User: The target is a bacterial SCP2 domain-containing protein, or possibly one domain of it.

Target sequence: MTYADMFSEVKGMLAGADVSDIQEHLAYQFNIIGEAEGIFYAEVKEGKLYIEPYEYFDRDVMFICTADTLFKLAKGKTDPVLAFTTGKLKVEGNIDKALKLGDLLARKRKG

Starting minibinder, 91 residues: SFKNMSKEERKEYLKEKVEKALKNEAGKEFFKALIEQSDEEDLEALGESFPSAIENFKYLLKYLDSYDDEELDEKLNKLKEIYIKFRKENQ

Here is the predicted structure of the unmutated complex.
């Protein structure tokens, strides 16, 4: 799997998530290590979700994980607290905002 | 040894270790919920690196310790409910 394949799939999983009720600004950077390594960000701004293959310099949180861990998170096979606890997800930055990742990931299943 | 245990034996073993390692009851229950819903890969990771896993979770609890006891318990119980709801919606 290439970075482009990984990013396209993640964006496809998360596109269409309804975040219109979220007024808080959330800026998450994901640093993917190992296979398909690369960087992208997910941002909630004014009730809209943006997922772009770029660095977010003044981000709230940086998450560091493998592509496998990222897909498990996106598919709901694990959650951020469990992944953090086992060391599969490293978290740097605003912990309060980091804890909201699980809710955001769950929204893609609601429509 | 841990790797000779069944999935359910691993869960019980790790829950017992959590009970001994943590003080906050809501925190214990949250970690135990994480263990209960873990797959084989996650249970193996927890078992192989439990000292690191417990320290990571204690770091999270220390971050939350900036709240008074009532606020801390409320926050932990809310996170546990969010986690359980998340797992229900995925299975």
């Amino acid at each position: 799997m290439t970075y482009a394949d990984m990013f396209s799939e993640v964006k496809g999983m998360l596109a269409g998530a309804d975040v219109s009720d979220i007024q808080e600004h959330l800026a998450y950077q994901f640093n993917i290590i190992g296979e398909a390594e690369g960087i992208f960000y997910a941002e909630v701004k004014e009730g809209k979700l943006y997922i772009e293959p770029y660095e977010y310099f003044d981000r709230d949180v940086m998450f560091i994980c493998t592509a496998d861990t990222l897909f498990k998170l996106a598919k709901g096979k694990t959650d951020p607290v469990l992944a953090f606890t086992t060391g599969k997800l490293k978290v740097e930055g605003n912990i309060d905002k980091a804890l909201k990742l699980g809710d955001l990931l769950a929204r893609k299943r609601k429509g | 040894s841990f790797k000779n245990m069944s999935k359910e034996e691993r869960k019980e073993y790790l829950k017992e270790k959590v009970e001994k390692a943590l003080k906050n009851e809501a925190g214990k229950e949250f970690f135990k919920a994480l263990i209960e819903q873990s797959d084989e890969e996650d249970l193996e990771a927890l078992g192989e690196s439990f000292p690191s896993a417990i320290e990571n979770f204690k770091y999270l609890l220390k971050y939350l310790d900036s709240y008074d006891d009532e606020e801390l318990d409320e926050k932990l119980n809310k996170l546990k409910e969010i986690y359980i709801k998340f797992r229900k919606e995925n299975q």

What is the site like?

Reply: It is largely helical, with the target's greasy Val81, Leu82, Phe84, Ile95 and Leu99 alongside Thr85, Thr86 and the charged Lys72, Asp79 and Lys88. All structures and outcomes here are computed: plausible predictions, but unconfirmed by measurement.

User: The first candidate changes the binder's leucine 34 to lysine, serine 38 to leucine and arginine 87 to glycine. Leu34 rests on the target's Leu82, Ser38 grazes it, and Arg87 hydrogen-bonds to the target's Lys77 backbone. What happens?

Reply: It is expected to be a much weaker binder than the start, with no reliable placement. Charge against a greasy patch, or helix-loosening glycine, could be responsible.

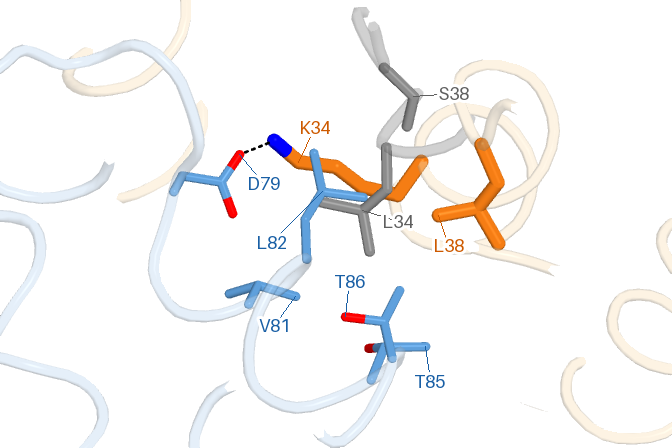
Leucine 34 to lysine and serine 38 to leucine near the target's Val81 and Leu82, with old side chains gray, new ones orange and target residues blue. The close-ups each come from a single predicted structure, whose polar contacts are dashed; the text goes by what most predictions agree on, which may be fewer bonds.

User: What about lysine 15 to isoleucine, serine 49 to alanine and lysine 62 to proline? None steadily touches the target.

Reply: A weaker binder is expected. Ala49 meets the target's Thr86, but the binder's Asp42 loses its hydrogen bond to the target's Thr78. Proline may disturb helix 4.

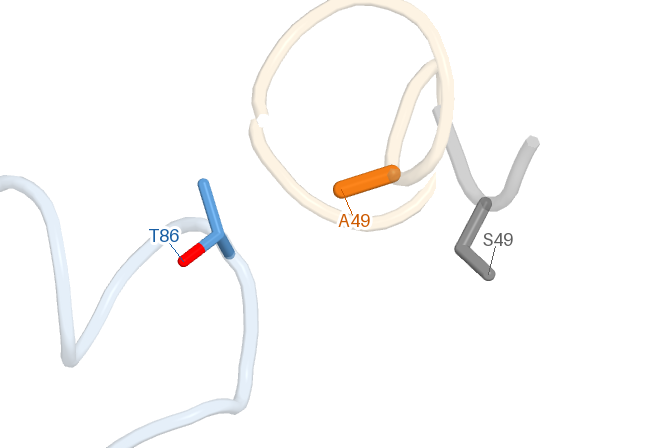
Serine 49 to alanine beside the target's Thr86.

User: And phenylalanine 86 to arginine? This helix 5 ring lies against the target's Gly76, Asp79, Leu105 and Ala106.

Reply: This is expected to be a much stronger binder, and becomes the best design so far. Arg86 forms a salt bridge with the target's Asp79 and touches its Gly102 and Ala106, while the binder's Tyr67 reaches the target's Asp96. Both the charge pairing and shedding a bulky ring may help.

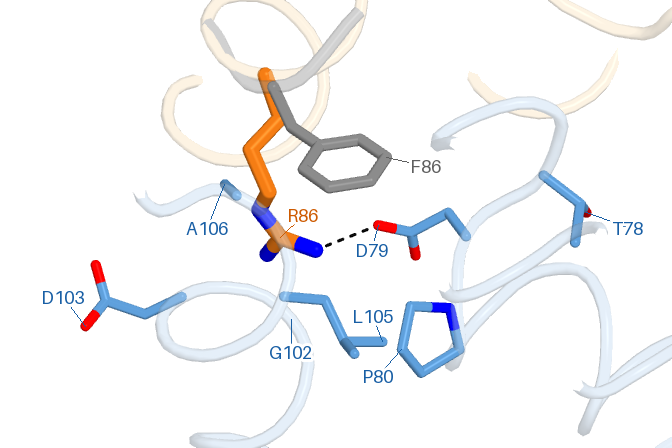
Phenylalanine 86 to arginine among the target's Asp79, Gly102 and Ala106.

User: With Arg86 kept, what of glutamate 41 to glutamine, leucine 46 to aspartate and tyrosine 63 to leucine? On the target, Glu41 pairs with Lys72 and Lys88 near the like-charged Asp68, Leu46 touches Thr86, and Tyr63 contacts Ile95 and the Asp96 backbone.

Reply: Expect a far weaker binder, with no dependable binding position. Removing salt bridges and putting charge at a packing position could both outweigh any relief of repulsion.

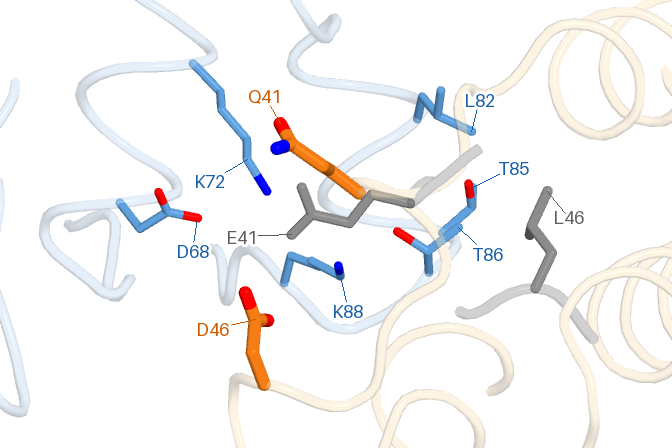
Glutamate 41 to glutamine and leucine 46 to aspartate near the target's Lys72, Thr86 and Lys88.

User: How does alanine 45 to valine fare? Ala45, in helix 3, touches the target's Thr86.

Reply: Predicted binding is about unchanged, so alanine stays. Valine touches the same threonine, its extra bulk apparently adding little.

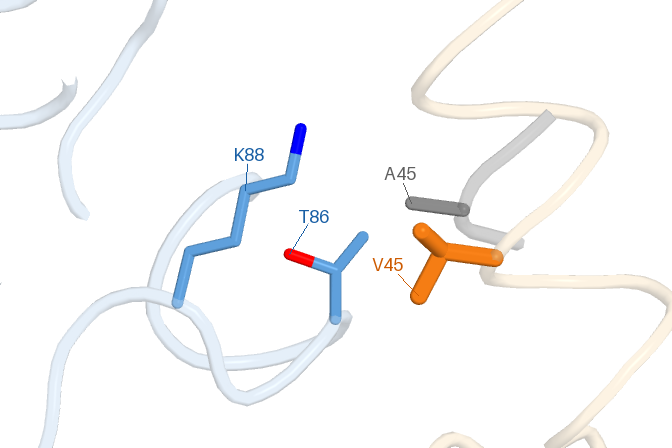
Alanine 45 to valine beside the target's Thr86 and Lys88.

User: What about phenylalanine 30 to histidine and tyrosine 83 to threonine? They rest on the target's Val81 and Asp79, respectively.

Reply: The pair is expected to make a weaker binder. Both contacts persist and Thr83 hydrogen-bonds to that aspartate, but the binder's Arg86 loses its salt bridge there. That loss, or polar histidine against valine, may explain it.

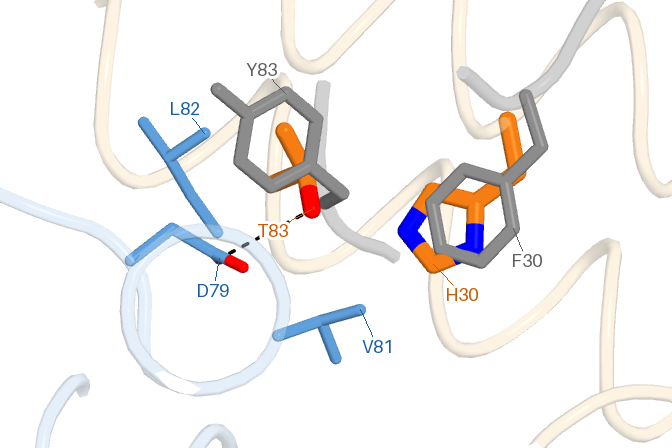
Phenylalanine 30 to histidine and tyrosine 83 to threonine near the target's Asp79 and Val81.

User: Suppose we change alanine 53 to arginine, tyrosine 63 to glutamine and arginine 86 to isoleucine. On the target, they contact Thr85, Ile95 and Asp96, and Asp79, Gly102 and Ala106, respectively.

Reply: A much weaker binder is expected, and no trustworthy complex emerges. Arginine may not fit where little Ala53 sat, though this candidate cannot separate the replacements.

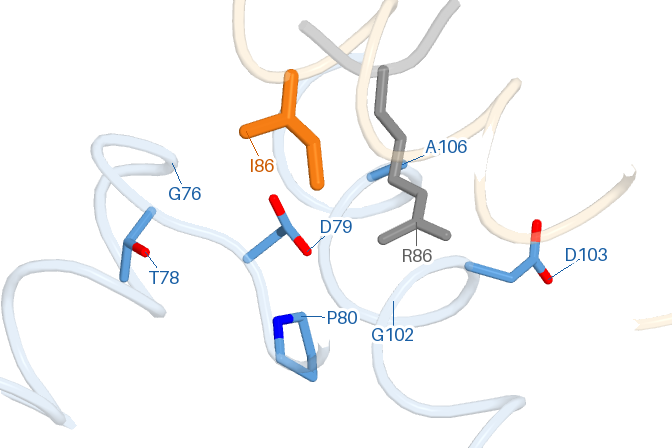
Arginine 86 to isoleucine near the target's Asp79, Gly102 and Ala106.

User: And phenylalanine 31 to methionine with aspartate 42 to glutamate? Phe31 touches the target's Thr85; Asp42 touches its Leu82 and pairs with its Lys88.

Reply: That candidate is expected to be a far weaker binder. Met31 has no steady contact. Glu42 hydrogen-bonds to the target's Thr78, but both it and the binder's Glu41 lose the target's Lys88. Side-chain length may matter here as well as charge.

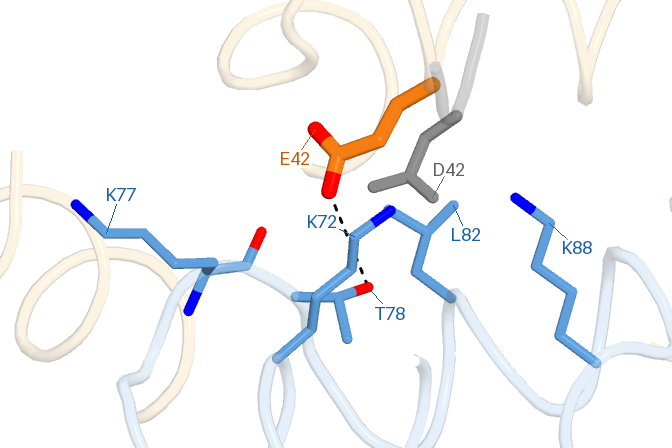
Aspartate 42 to glutamate near the target's Thr78, Leu82 and Lys88.

User: What does asparagine 56 to phenylalanine do? Asn56, in helix 4, nestles against the target's Phe84 and Thr85, hydrogen-bonding to their backbone.

Reply: This replacement alone is expected to give a much weaker binder, with no credible placement. The ring cannot supply those hydrogen bonds and is probably too large.

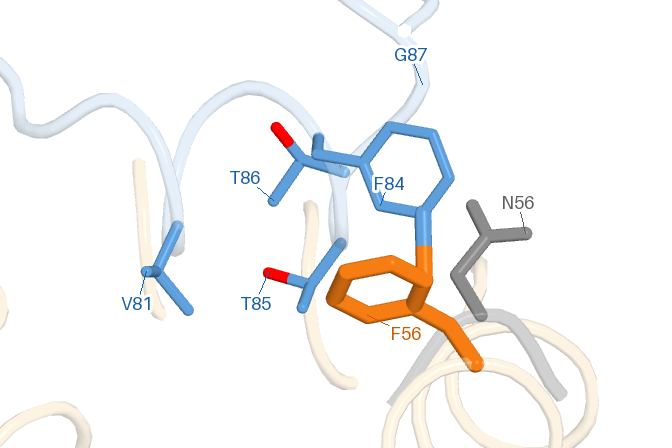
Asparagine 56 to phenylalanine beside the target's Phe84 and Thr85.

User: How about alanine 26 to methionine, tyrosine 83 to methionine and glutamate 89 to glutamine? Only Tyr83 has a steady contact, with the target's Asp79.

Reply: Together they are expected to make a stronger binder, now the best design so far. Met83 keeps that contact, Met26 makes none, and Gln89 hydrogen-bonds to the target's Ala106 backbone. The binder's Ile82 also reaches the target's Gly102 and Asp103. Helix 5 may sit better, though no single replacement can be credited.

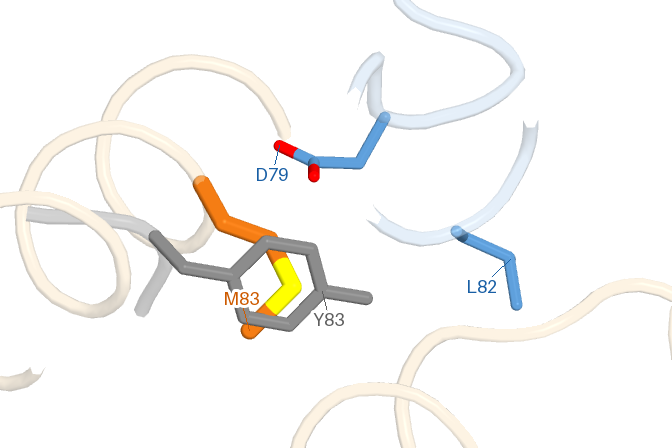
Tyrosine 83 to methionine near the target's Asp79 and Leu82.

User: From there, what about leucine 46 to phenylalanine and tyrosine 63 to glutamine? Leu46 touches the target's Leu82 and Thr86, and Tyr63 its Ile95 and Asp96.

Reply: The expectation is a far weaker binder, whose position is uncertain. A ring at 46 may crowd the interface, but its effect is not isolated.

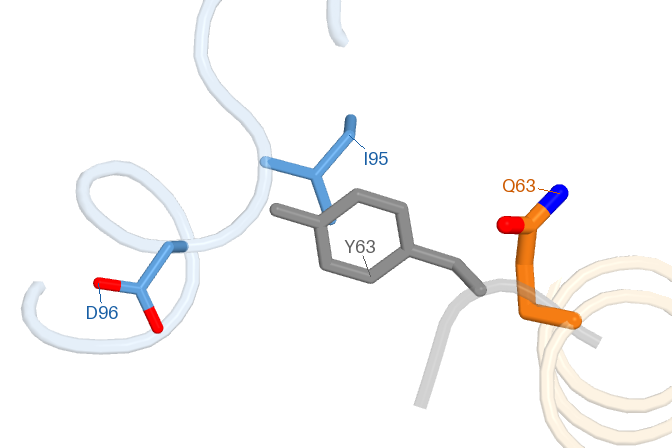
Tyrosine 63 to glutamine, overlaid on the earlier pose, beside the target's Ile95 and Asp96.

User: And leucine 34 to methionine with arginine 86 to isoleucine? Leu34 now touches the target's Asp79, Val81 and Leu82. Arg86 lies against its Leu105 and Ala106, hydrogen-bonding to its Leu73 and Thr78 backbone.

Reply: This is expected to be a stronger binder, and both replacements join the best design so far. On the target, Met34 covers Val81, Leu82 and Thr85, while Ile86 fits against Gly76, Asp79, Gly102, Leu105 and Ala106. The binder's Arg87 now pairs with the target's Asp79. Compact packing at 86 plausibly works well with a neighbour supplying the charge, which casts suspicion on Ile86's earlier companions.

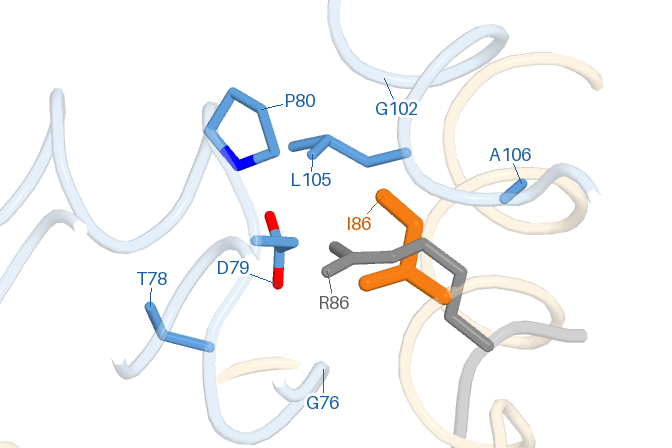
Arginine 86 to isoleucine among the target's Gly76, Asp79, Leu105 and Ala106.

User: What of lysine 23 to aspartate with tyrosine 63 to glutamine? Lys23 has no steady contact; Tyr63 touches the target's Ile95 and hydrogen-bonds to its Asp96 backbone.

Reply: It is expected to be a comparable binder, so neither is kept. Asp23 makes no contact, and Gln63 keeps the packing without the hydrogen bond, while the binder's Tyr59 meets the target's Phe84. Glutamine seems tolerable here, pointing toward Arg53 and Phe46 in the earlier candidates.

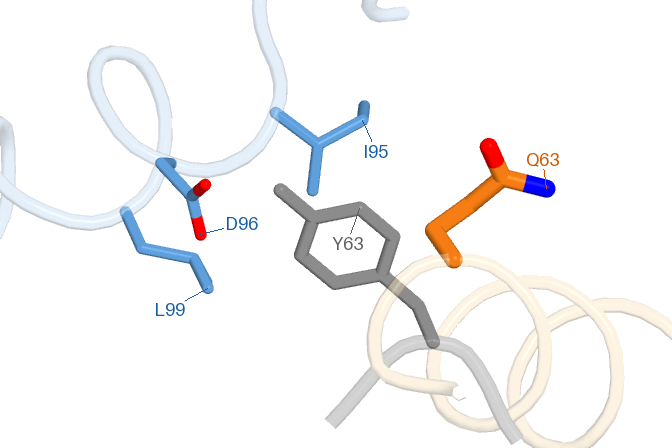
Tyrosine 63 to glutamine near the target's Ile95, Asp96 and Leu99.

User: How does arginine 87 to tyrosine fare? Arg87 lies along the target's Lys77 and Thr78 and forms a salt bridge with its Asp79.

Reply: A far weaker binder is expected. The binder sits differently, with Tyr87 on the target's Leu82. The arginine probably helps fix the orientation.

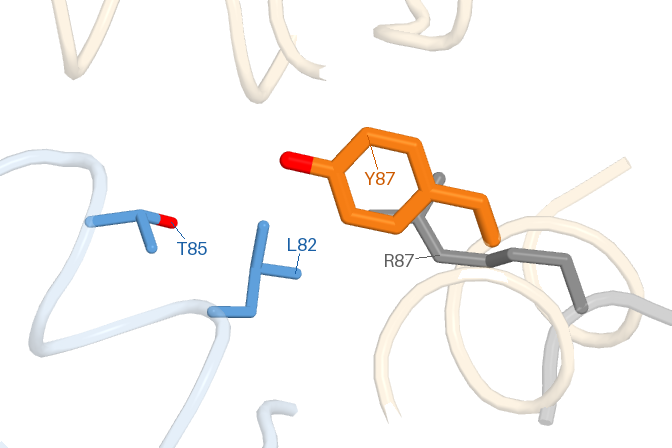
Arginine 87 to tyrosine, with the old binder overlaid on the candidate's pose, near the target's Leu82 and Thr85.

User: And aspartate 65 to proline, in helix 4 without a steady target contact?

Reply: It is expected to be a weaker binder. Pro65 makes no contact either, and the binder's Tyr63 loses its hydrogen bond to the target's Asp96. Proline lacks a backbone hydrogen-bond donor and may distort the helix.

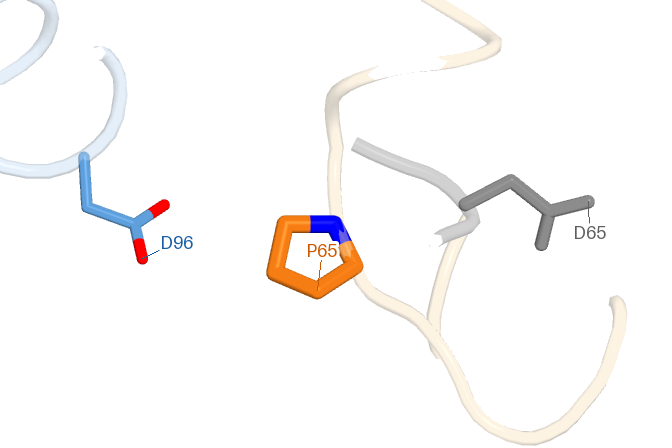
Aspartate 65 to proline, with the old binder overlaid on the candidate's pose, near the target's Asp96.

User: What about asparagine 24 to glutamate, leucine 64 to isoleucine and lysine 78 to glutamate? Leu64 just brushes the target's Leu99; the others lack steady contacts.

Reply: Expect a much weaker binder, without a reliable placement. The contacts do not explain this.

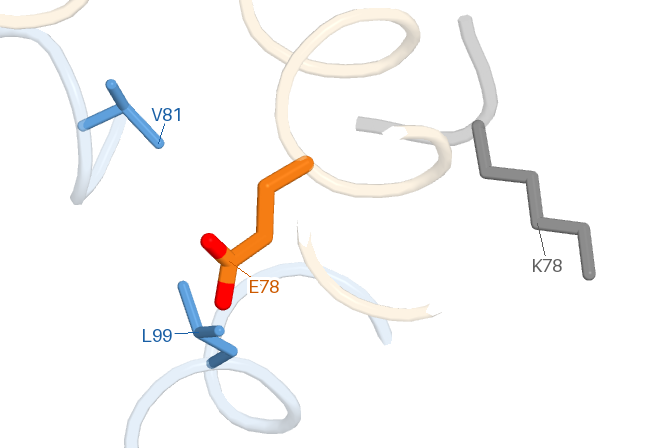
Lysine 78 to glutamate, overlaid on the earlier pose, near the target's Val81 and Leu99.

User: Suppose we combine tyrosine 63 to glutamine, aspartate 65 to proline and glutamate 70 to lysine. Only Tyr63 steadily contacts the target, at Ile95 and Asp96.

Reply: The combination is expected to be a far weaker binder. Gln63 keeps only the target's Ile95, Pro65 touches its Asp96, and Lys70 makes no contact. The proline probably contributes, but the contacts leave the size of the drop unexplained.

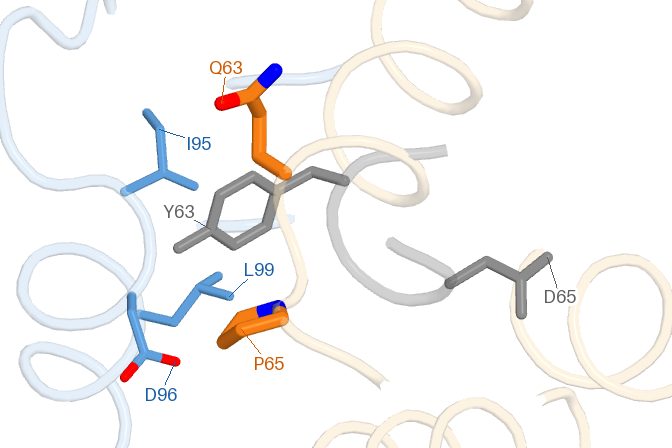
Tyrosine 63 to glutamine and aspartate 65 to proline near the target's Ile95 and Asp96.

User: And leucine 46 to proline with glutamine 89 to phenylalanine? Leu46 touches the target's Thr86, and Gln89 hydrogen-bonds to its Ala106 backbone.

Reply: A much weaker binder is expected, with no convincing complex. Proline may disrupt helix 3, and phenylalanine cannot make glutamine's hydrogen bond.

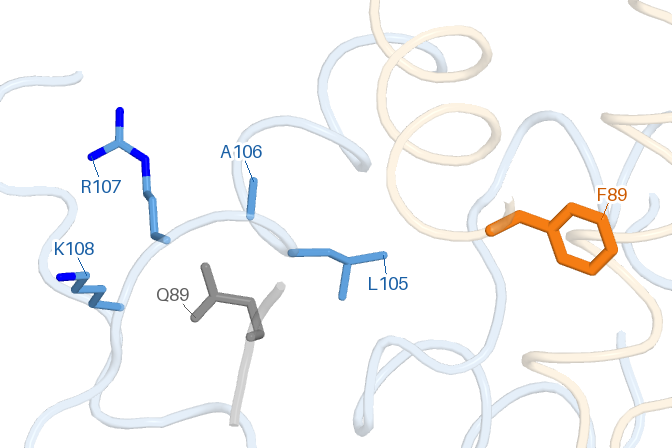
Glutamine 89 to phenylalanine, overlaid on the earlier pose, near the target's Ala106 and Arg107.

User: Which design comes out best?

Reply: The one carrying Met26, Met34, Met83, Ile86 and Gln89. It is expected to be a much stronger binder than the start, with a confidently modelled interface.

Its sequence: SFKNMSKEERKEYLKEKVEKALKNEMGKEFFKAMIEQSDEEDLEALGESFPSAIENFKYLLKYLDSYDDEELDEKLNKLKEIMIKIRKQNQ

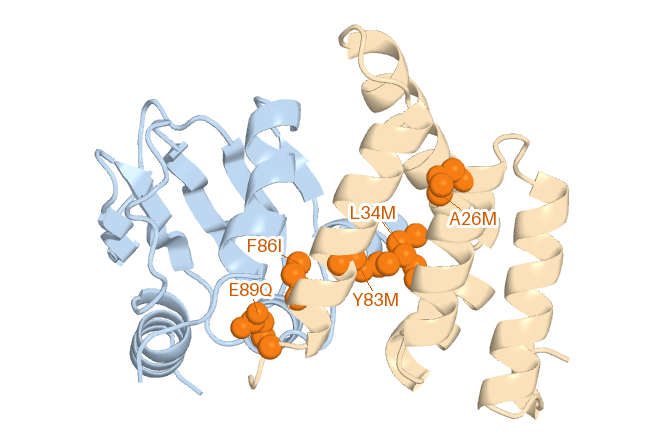
The whole final complex, with the target pale blue, the binder pale orange and side chains that differ from the start as orange spheres.

User: So what does this target want from a binder?

Reply: The predictions favor nonpolar side chains at binder positions 30, 31, 34 and 46, covering the target's Val81, Leu82, Thr85 and Thr86, probably with a small residue at 53. Asn56 supplies hydrogen bonds to the target's Phe84 and Thr85 backbone, and the binder's Asp39, Glu41 and Asp42 answer the target's Lys72 and Lys88.

In helix 5, they favor compact Ile86 against the target's Gly102, Leu105 and Ala106, with Arg87 pairing with the target's Asp79 and Gln89 bonding to its Ala106 backbone. Binder positions 45 and 63 look more forgiving.

The clearest things to avoid are rings replacing Asn56 or Arg87, and proline at 65. From combined replacements, the predictions also caution against other helical prolines, charge at 34 or 53, and replacing Leu46.